# Tuning a minibinder against a DUF4160 protein

The target is a DUF4160 domain-containing protein from Hyphomicrobiales, possibly a single domain of it. All structures and changes in binding described here come from computation, not experiment.

Target sequence: MPTIAIVDGIRIVIFFNDHDPPHFHGFLAEHRMRIDIAAVRSMDGGGTSAAERKLLAWTQEHRETLLAAWSDAQAGRTPRRIR

Starting design, a 94-residue minibinder: PGGEGEDDLNLSEDDKDFLANIIELAGYLHDETGIKALKDLKIRAEKELKEGKLSFRKMLKYMEEALKSFTEKHKKHKDHFEKVIEVVKKRIAQ

The two are predicted to dock like this:
């Protein structure tokens, strides 16, 4: 599972053969975030931190590419990196 | 390329990234399942990756050992973990 992007220090990963809905994981130090790609929404609940707000804005901007990367991962292909 | 039995400890940056993300998966699955073997895998593999002693073959060995600790009540997470094991096996076979 490669890192597909780094967003303001947050490492973005889509796991192979993960379950629906389409989502990615963000790792920043000890913090772990999960974002629903289609809904552009945090999956972990709680308040929206500054890091999560940046990640949601980034997700909105790259939504189509992120959905394609999710589809690649479900097909067993290496997801494309987002630059 | 075609050598057998030897671990390749000369990892590319992409290989190190791939292994690091398996380590993160193990931590996530430990949080979801409570399986101690997944935490043990994470700690051991993280140390070895940092020391330049981790290979894909070692990671596979650790994952297969941890797999033995999954019970039937964690079927979904077990299936996910097994599918990642298959990706690691394919990576080794290339």
């Amino acid at each position: 599972m490669p890192t597909i992007a780094i967003v303001d220090g947050i490492r973005i990963v889509i796991f192979f053969n993960d379950h629906d809905p389409p989502h990615f994981h963000g790792f920043l130090a000890e913090h772990r975030m999960r974002i629903d790609i289609a809904a552009v929404r945090s999956m972990d609940g709680g308040g929206t931190s500054a890091a999560e707000r940046k990640l949601l804005a980034w997700t909105q901007e790259h939504r189509e590419t992120l959905l394609a990367a999710w589809s690649d991962a479900q097909a067993g292909r290496t997801p494309r990196r987002i630059r | 390329p075609g050598g057998e039995g030897e671990d390749d400890l000369n990892l590319s940056e992409d290989d190190k990234d791939f292994l690091a993300n398996i380590i993160e998966l193990a931590g996530y699955l430990h949080d979801e399942t409570g399986i101690k073997a997944l935490k043990d895998l994470k700690i051991r593999a993280e140390k070895e990756l940092k020391e330049g002693k981790l290979s894909f073959r070692k990671m596979l060995k650790y994952m297969e050992e941890a797999l033995k600790s999954f019970t039937e009540k964690h079927k979904k997470h077990k299936d996910h973990f097994e599918k990642v094991i298959e990706v690691v096996k394919k990576r080794i076979a290339q």

The binder meets the target with helices 1 and 4. On helix 1, F18, I22 and L25 gather around target M1, N21 hydrogen-bonds to target M1, T3 and R11, and Y28 rests on target H25. D14, E24 and D31 form salt bridges with target R81, R11 and R32, respectively. Helix 4 follows the target loop from F16 to H19, touching it with K76, H80, K83 and V87.

Each mutant is built on the best design so far, the incumbent, and compared with it. Residues belong to the binder unless labelled as the target's.

## 1. K76Y + V84A

This pair is predicted to be tolerated, with no clear change in binding. On helix 4, K76 lies against target H19, whereas the tyrosine only grazes target H25. Shortening V84 to alanine removes its contact with target M1. The binder adopts a different pose, which may make up for these losses. The starting design remains the incumbent.

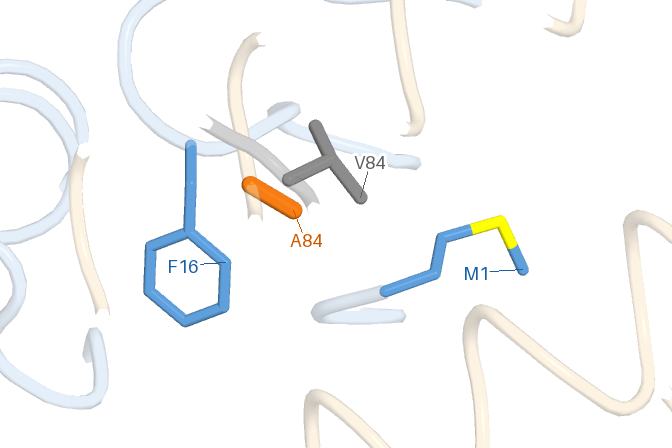
V84A near target M1 and F16, with the old side chain in gray, the new one in orange and target residues in blue. In every panel, a dashed line is a polar contact in that particular model; the text follows the consensus of the predictions, so the two can differ.

## 2. H80R + K83M

The result is a predicted gain. H80 hydrogen-bonds to the backbone of target F16; arginine gives up that bond but stays against target N17 and D18 and adds a salt bridge to D18. K83 touches only target N17, while the uncharged methionine also reaches target F16, A75 and G76. Charge pairing and broader nonpolar packing could each help, apparently outweighing the loss of D31's salt bridge to target R32. Both mutations are carried forward.

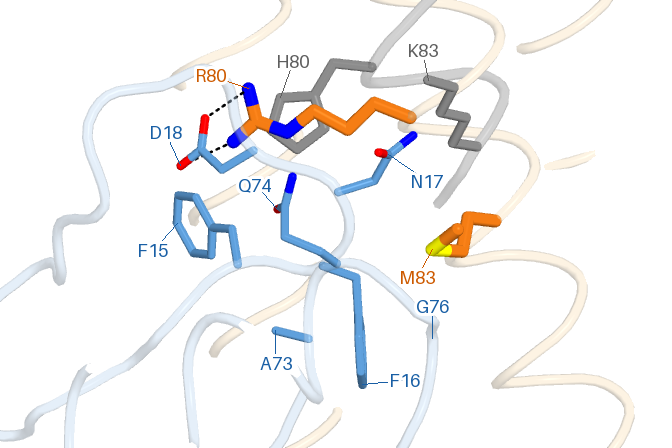
H80R and K83M beside target F16, N17, D18 and G76.

## 3. G2E + E24G

Here the prediction is a large loss. G2 sits in a loop with no lasting target contact, while E24, on helix 1, now lies against target F27 and pairs with target R32. Glycine can do neither and tends to weaken helices, making E24G the likelier cause. However, the mutant has no reliable pose to inspect, and the two effects cannot be separated.

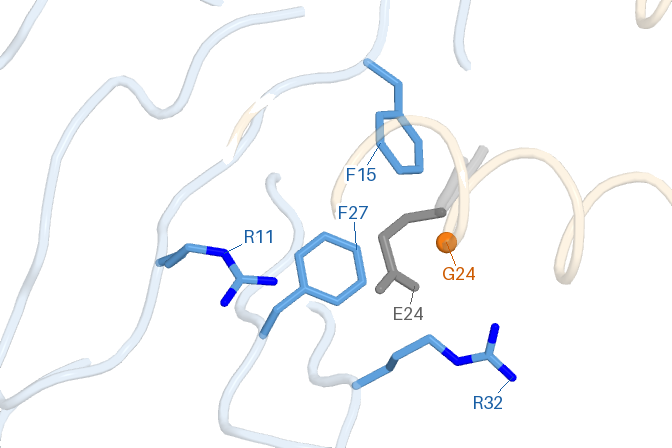
E24G with target R11, F15, F27 and R32.

## 4. I22L + V87F

These mutations are predicted to be advantageous. On helix 1, I22 only brushes target M1, whereas leucine settles against it, although L25 loses its own contact there. On helix 4, phenylalanine keeps the valine's contact with target F16 and extends to target T78. Better filling of nonpolar space at either position may explain the gain. This mutant becomes the incumbent.

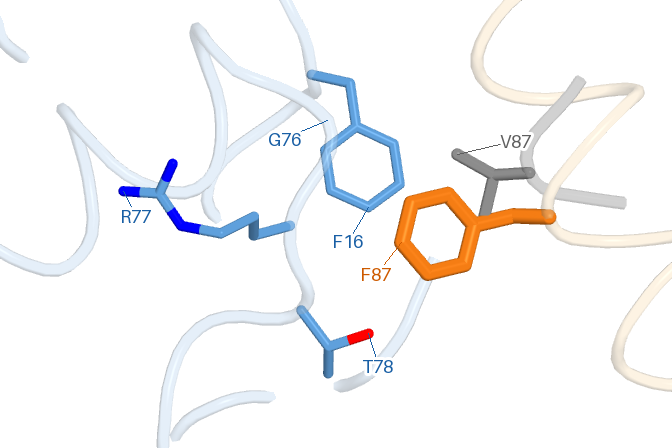
V87F beside target F16, G76, R77 and T78.

## 5. E32Y + F87M

A predicted loss follows. E32, on helix 1, scarcely reaches target H19, and the tyrosine gains a hydrogen bond to target R34. Methionine at 87 retains target F16 but loses target T78, while M83 and V84 also shed contacts. A flexible chain may fill this space less well than a ring, though removing the negative charge at 32 could contribute too.

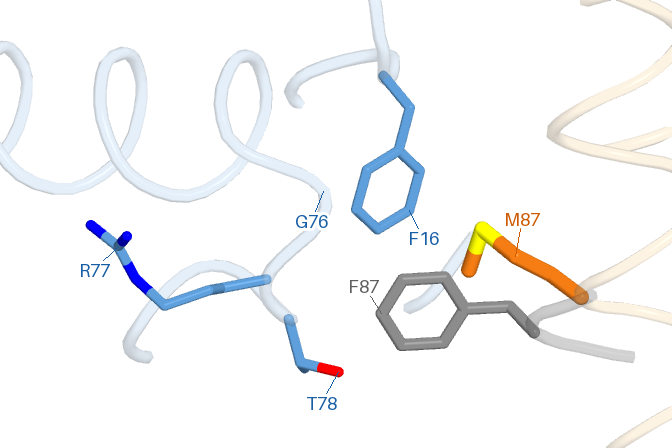
F87M with target F16, G76, R77 and T78.

## 6. E24A + R80H

The combination is predicted to be damaging. Alanine at 24 still touches target F27 but cannot pair with target R32. Histidine at 80 recovers the hydrogen bond to the backbone of target F16 and gives up the salt bridge to target D18. Each mutation removes a charge pair, so either could account for the loss.

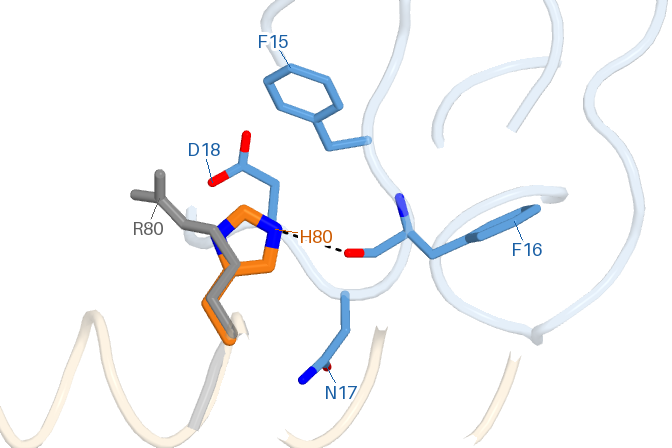
R80H near target F16, N17 and D18, with the old binder laid onto the new pose.

## 7. E32K

This charge reversal brings a predicted loss. The glutamate has hardly any direct contact, but the lysine places a positive charge close to target R34. Repulsion is a plausible cause, and Y28 also slips off target F27. A residue at the rim can matter through its charge even when it contributes little packing.

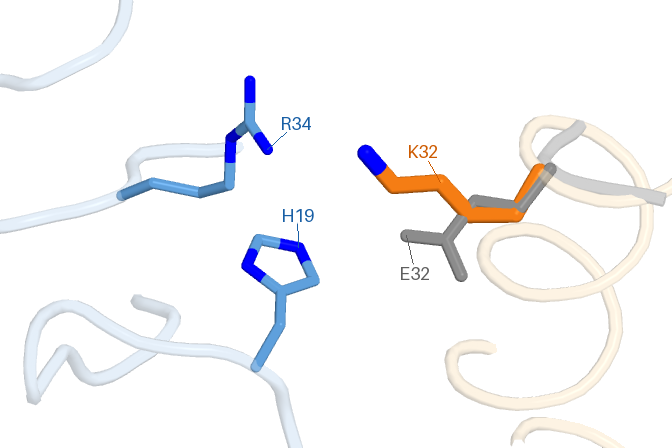
E32K near target H19 and R34.

## 8. R80P

Proline here is predicted to be damaging. It still lies against target N17 and D18, but the salt bridge to D18 disappears, as does the one between E24 and target R32. Both replacements for R80 lack its full positive charge, suggesting that the charge is useful in this pose. Proline may also distort helix 4.

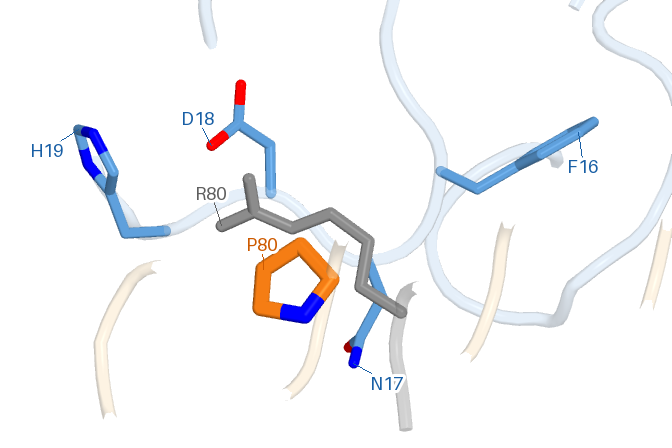
R80P beside target F16, N17, D18 and H19.

## 9. E24G

On its own, this mutation produces a large predicted loss. The glutamate's packing on target F27 and salt bridge to target R32 dwindle to glancing contacts. D31 pairs with target R32 instead, without rescuing the design. Lost interactions and a more flexible helix probably both matter, and E24G could be enough to explain mutant 3.

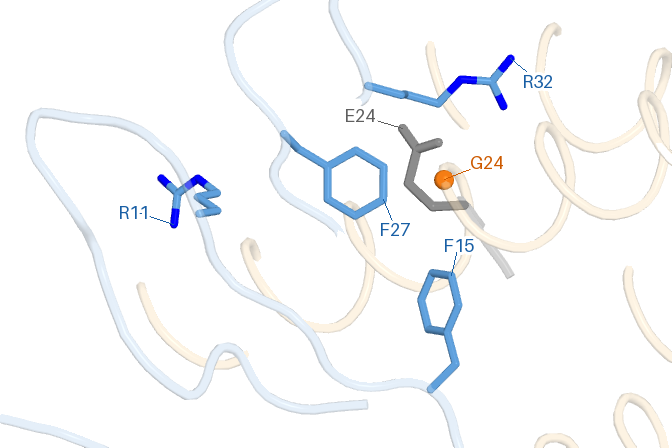
E24G among target R11, F15, F27 and R32.

## 10. D17E + E24M

The pair is predicted to be severely damaging. On helix 1, the longer glutamate at 17 keeps the contact with target R11 and adds a hydrogen bond to target T3. Methionine at 24 lies against target V13, F27 and R32 but forms no salt bridge. Since methionine suits helices and packs well here, the result points to a need for negative charge at 24, although D17E may share the blame.

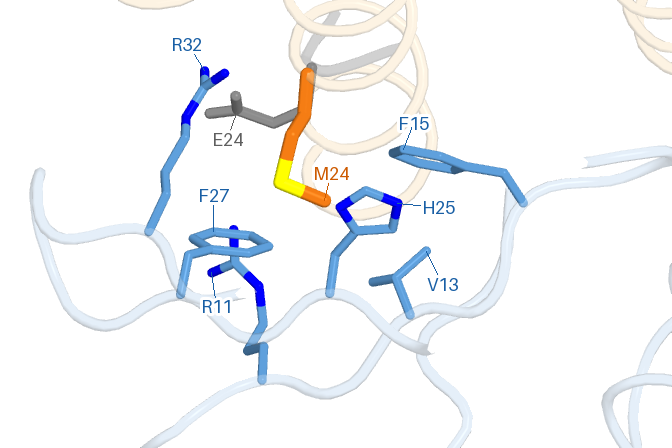
E24M with target R11, V13, F27 and R32.

## 11. N21Q + E24V + M83K

Together these give a predicted loss, and the pose shifts. Glutamine at 21 exchanges the asparagine's hydrogen bonds to target M1, T3 and R11 for one to the backbone of target I14. Valine at 24 sits on target P2 and F15 with no salt bridge. Lysine at 83 keeps target N17 but loses target F16 and G76. The outcome fits a preference for acid at 24, but no mutation is isolated.

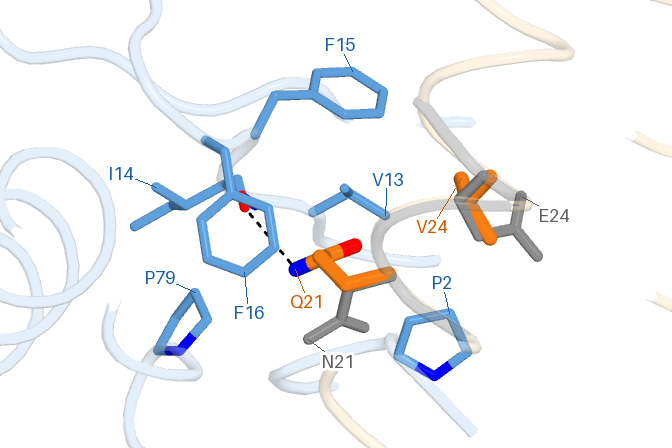
N21Q and E24V near target P2, I14, F15 and F16, with the old binder laid onto the new pose.

## 12. F18M + F87S

A large loss is predicted. On helix 1, F18 covers target M1 and P2, whereas methionine holds only P2. Serine at 87 still touches target F16 but no longer reaches target T78. The pose moves, and Y28 leaves target F15 and F27. Removing both rings probably costs more nonpolar packing than the new hydrogen bonds from D17 and Y28 can repay.

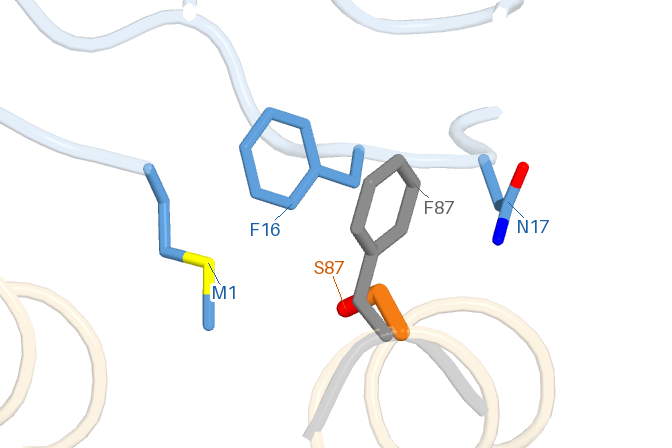
F87S near target M1, F16 and N17, with the old binder laid onto the new pose.

## 13. N21P + V84K

This mutant is predicted to be highly damaging. In the incumbent, N21 hydrogen-bonds to target M1, T3 and R11, and V84 nestles against target M1 and F16. Proline could disrupt helix 1, while lysine would bring a charge into a nonpolar contact. Both explanations are tentative because the mutant yields no trustworthy pose.

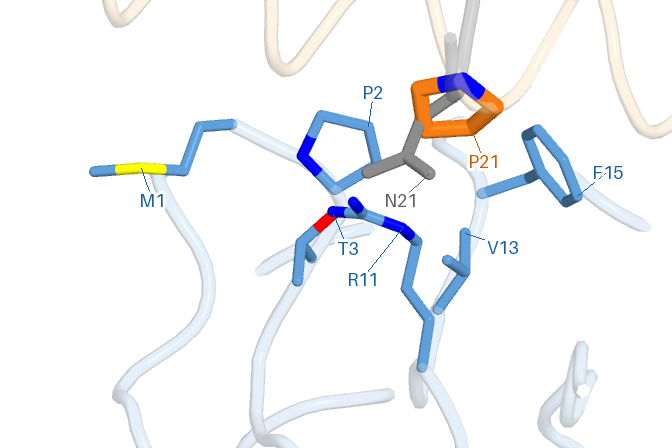
N21P with target M1, T3, R11 and V13.

## 14. F18Y + L25N + H77D

These changes are predicted to be advantageous. The pose shifts, and the ring at 18 moves from target M1 and P2 to target F16, G76 and T78, where the tyrosine hydrogen-bonds to the backbone of G76. Asparagine at 25 touches target F15, as leucine does, and neither side chain at 77, on helix 4, makes a lasting contact.

Elsewhere, N21 releases target M1, D14 hydrogen-bonds to target T78, and D17 pairs with target R81. The tyrosine's hydroxyl may favor this arrangement, but the credit belongs to the set, and all three mutations are kept.

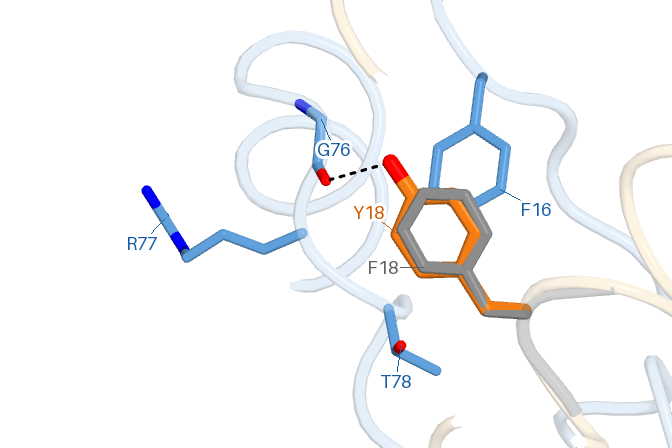
F18Y beside target F16, G76 and T78, with the old binder laid onto the new pose.

## 15. D17A

The substitution yields a predicted gain. It removes the salt bridge to target R81, leaving an alanine that only skims target P2 and T78, so the contacts do not explain the result. Alanine may stabilize helix 1 or avoid the cost of stripping water from an aspartate. D17A joins the incumbent.

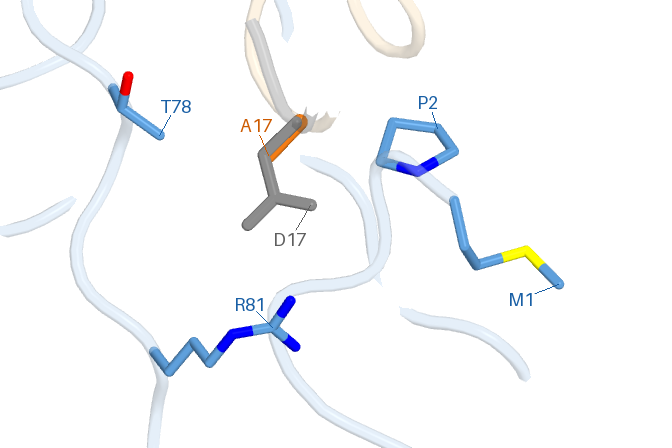
D17A near target M1, P2, T78 and R81.

## 16. L29K

The mutation causes a large predicted loss. Neither leucine nor lysine at this helix 1 position keeps contact with the target, so the interface offers no explanation. The leucine may support the binder's own hydrophobic core, where a charge would be disruptive. The incumbent stands.

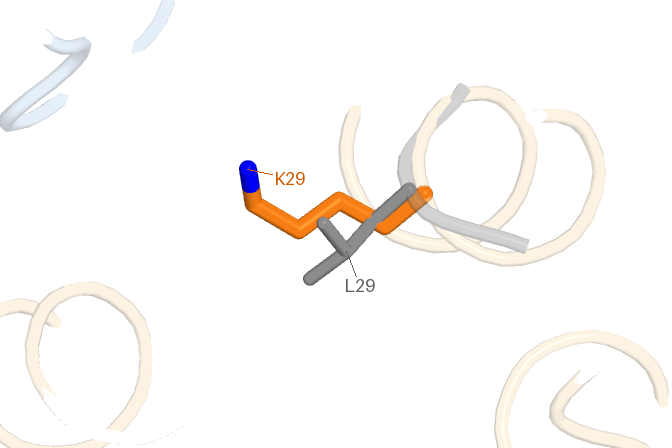
L29K, with no target residue close enough to be drawn.

## The final design

Mutant 15 is the best overall, with a confidently modelled interface and a large predicted gain over the start. It carries D17A + F18Y + I22L + L25N + H77D + H80R + K83M + V87F.

Final sequence: PGGEGEDDLNLSEDDKAYLANLIENAGYLHDETGIKALKDLKIRAEKELKEGKLSFRKMLKYMEEALKSFTEKHKKDKDRFEMVIEFVKKRIAQ

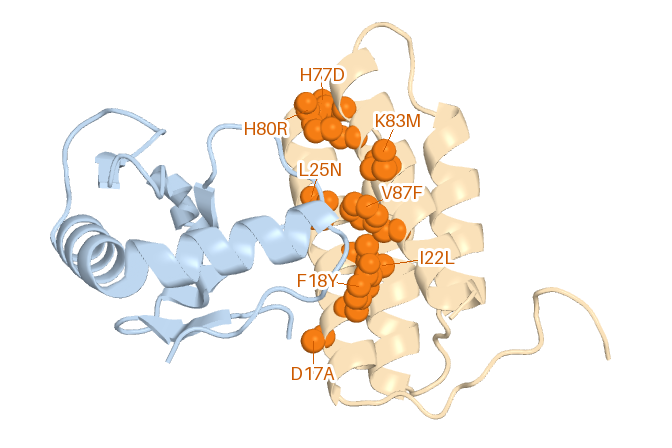
The whole final complex, with the target in pale blue, the binder in pale orange and side chains that differ from the start as orange spheres.

## What this target wants

The predictions favor nonpolar packing around target F16, supplied in the final pose by Y18, L22, V84 and F87. Aromatic rings at 18 and 87 appear in the better designs, and Y18 adds a hydrogen bond to the backbone of target G76. Nearby, Y28 covers target F15, H25 and F27, while N21 hydrogen-bonds to the backbone of target I14. Most of these preferences rest on combined mutations or modelled contacts alone.

Glutamate at 24 has the most consistent support: every mutant replacing it brings a predicted loss. Its partner is target R32 or, in the final pose, target R11. Arginine at 80 and methionine at 83 are favored along the target loop around N17, although R80 ends up touching target N17 and H19 without its earlier salt bridge. At 17, alanine is preferred to aspartate in the final arrangement.

The predictions argue against glycine or proline in the contacting helices, smaller side chains at 87, positive charge at 32 near target R34, and lysine in place of L29, even though that leucine has no steady contact with the target.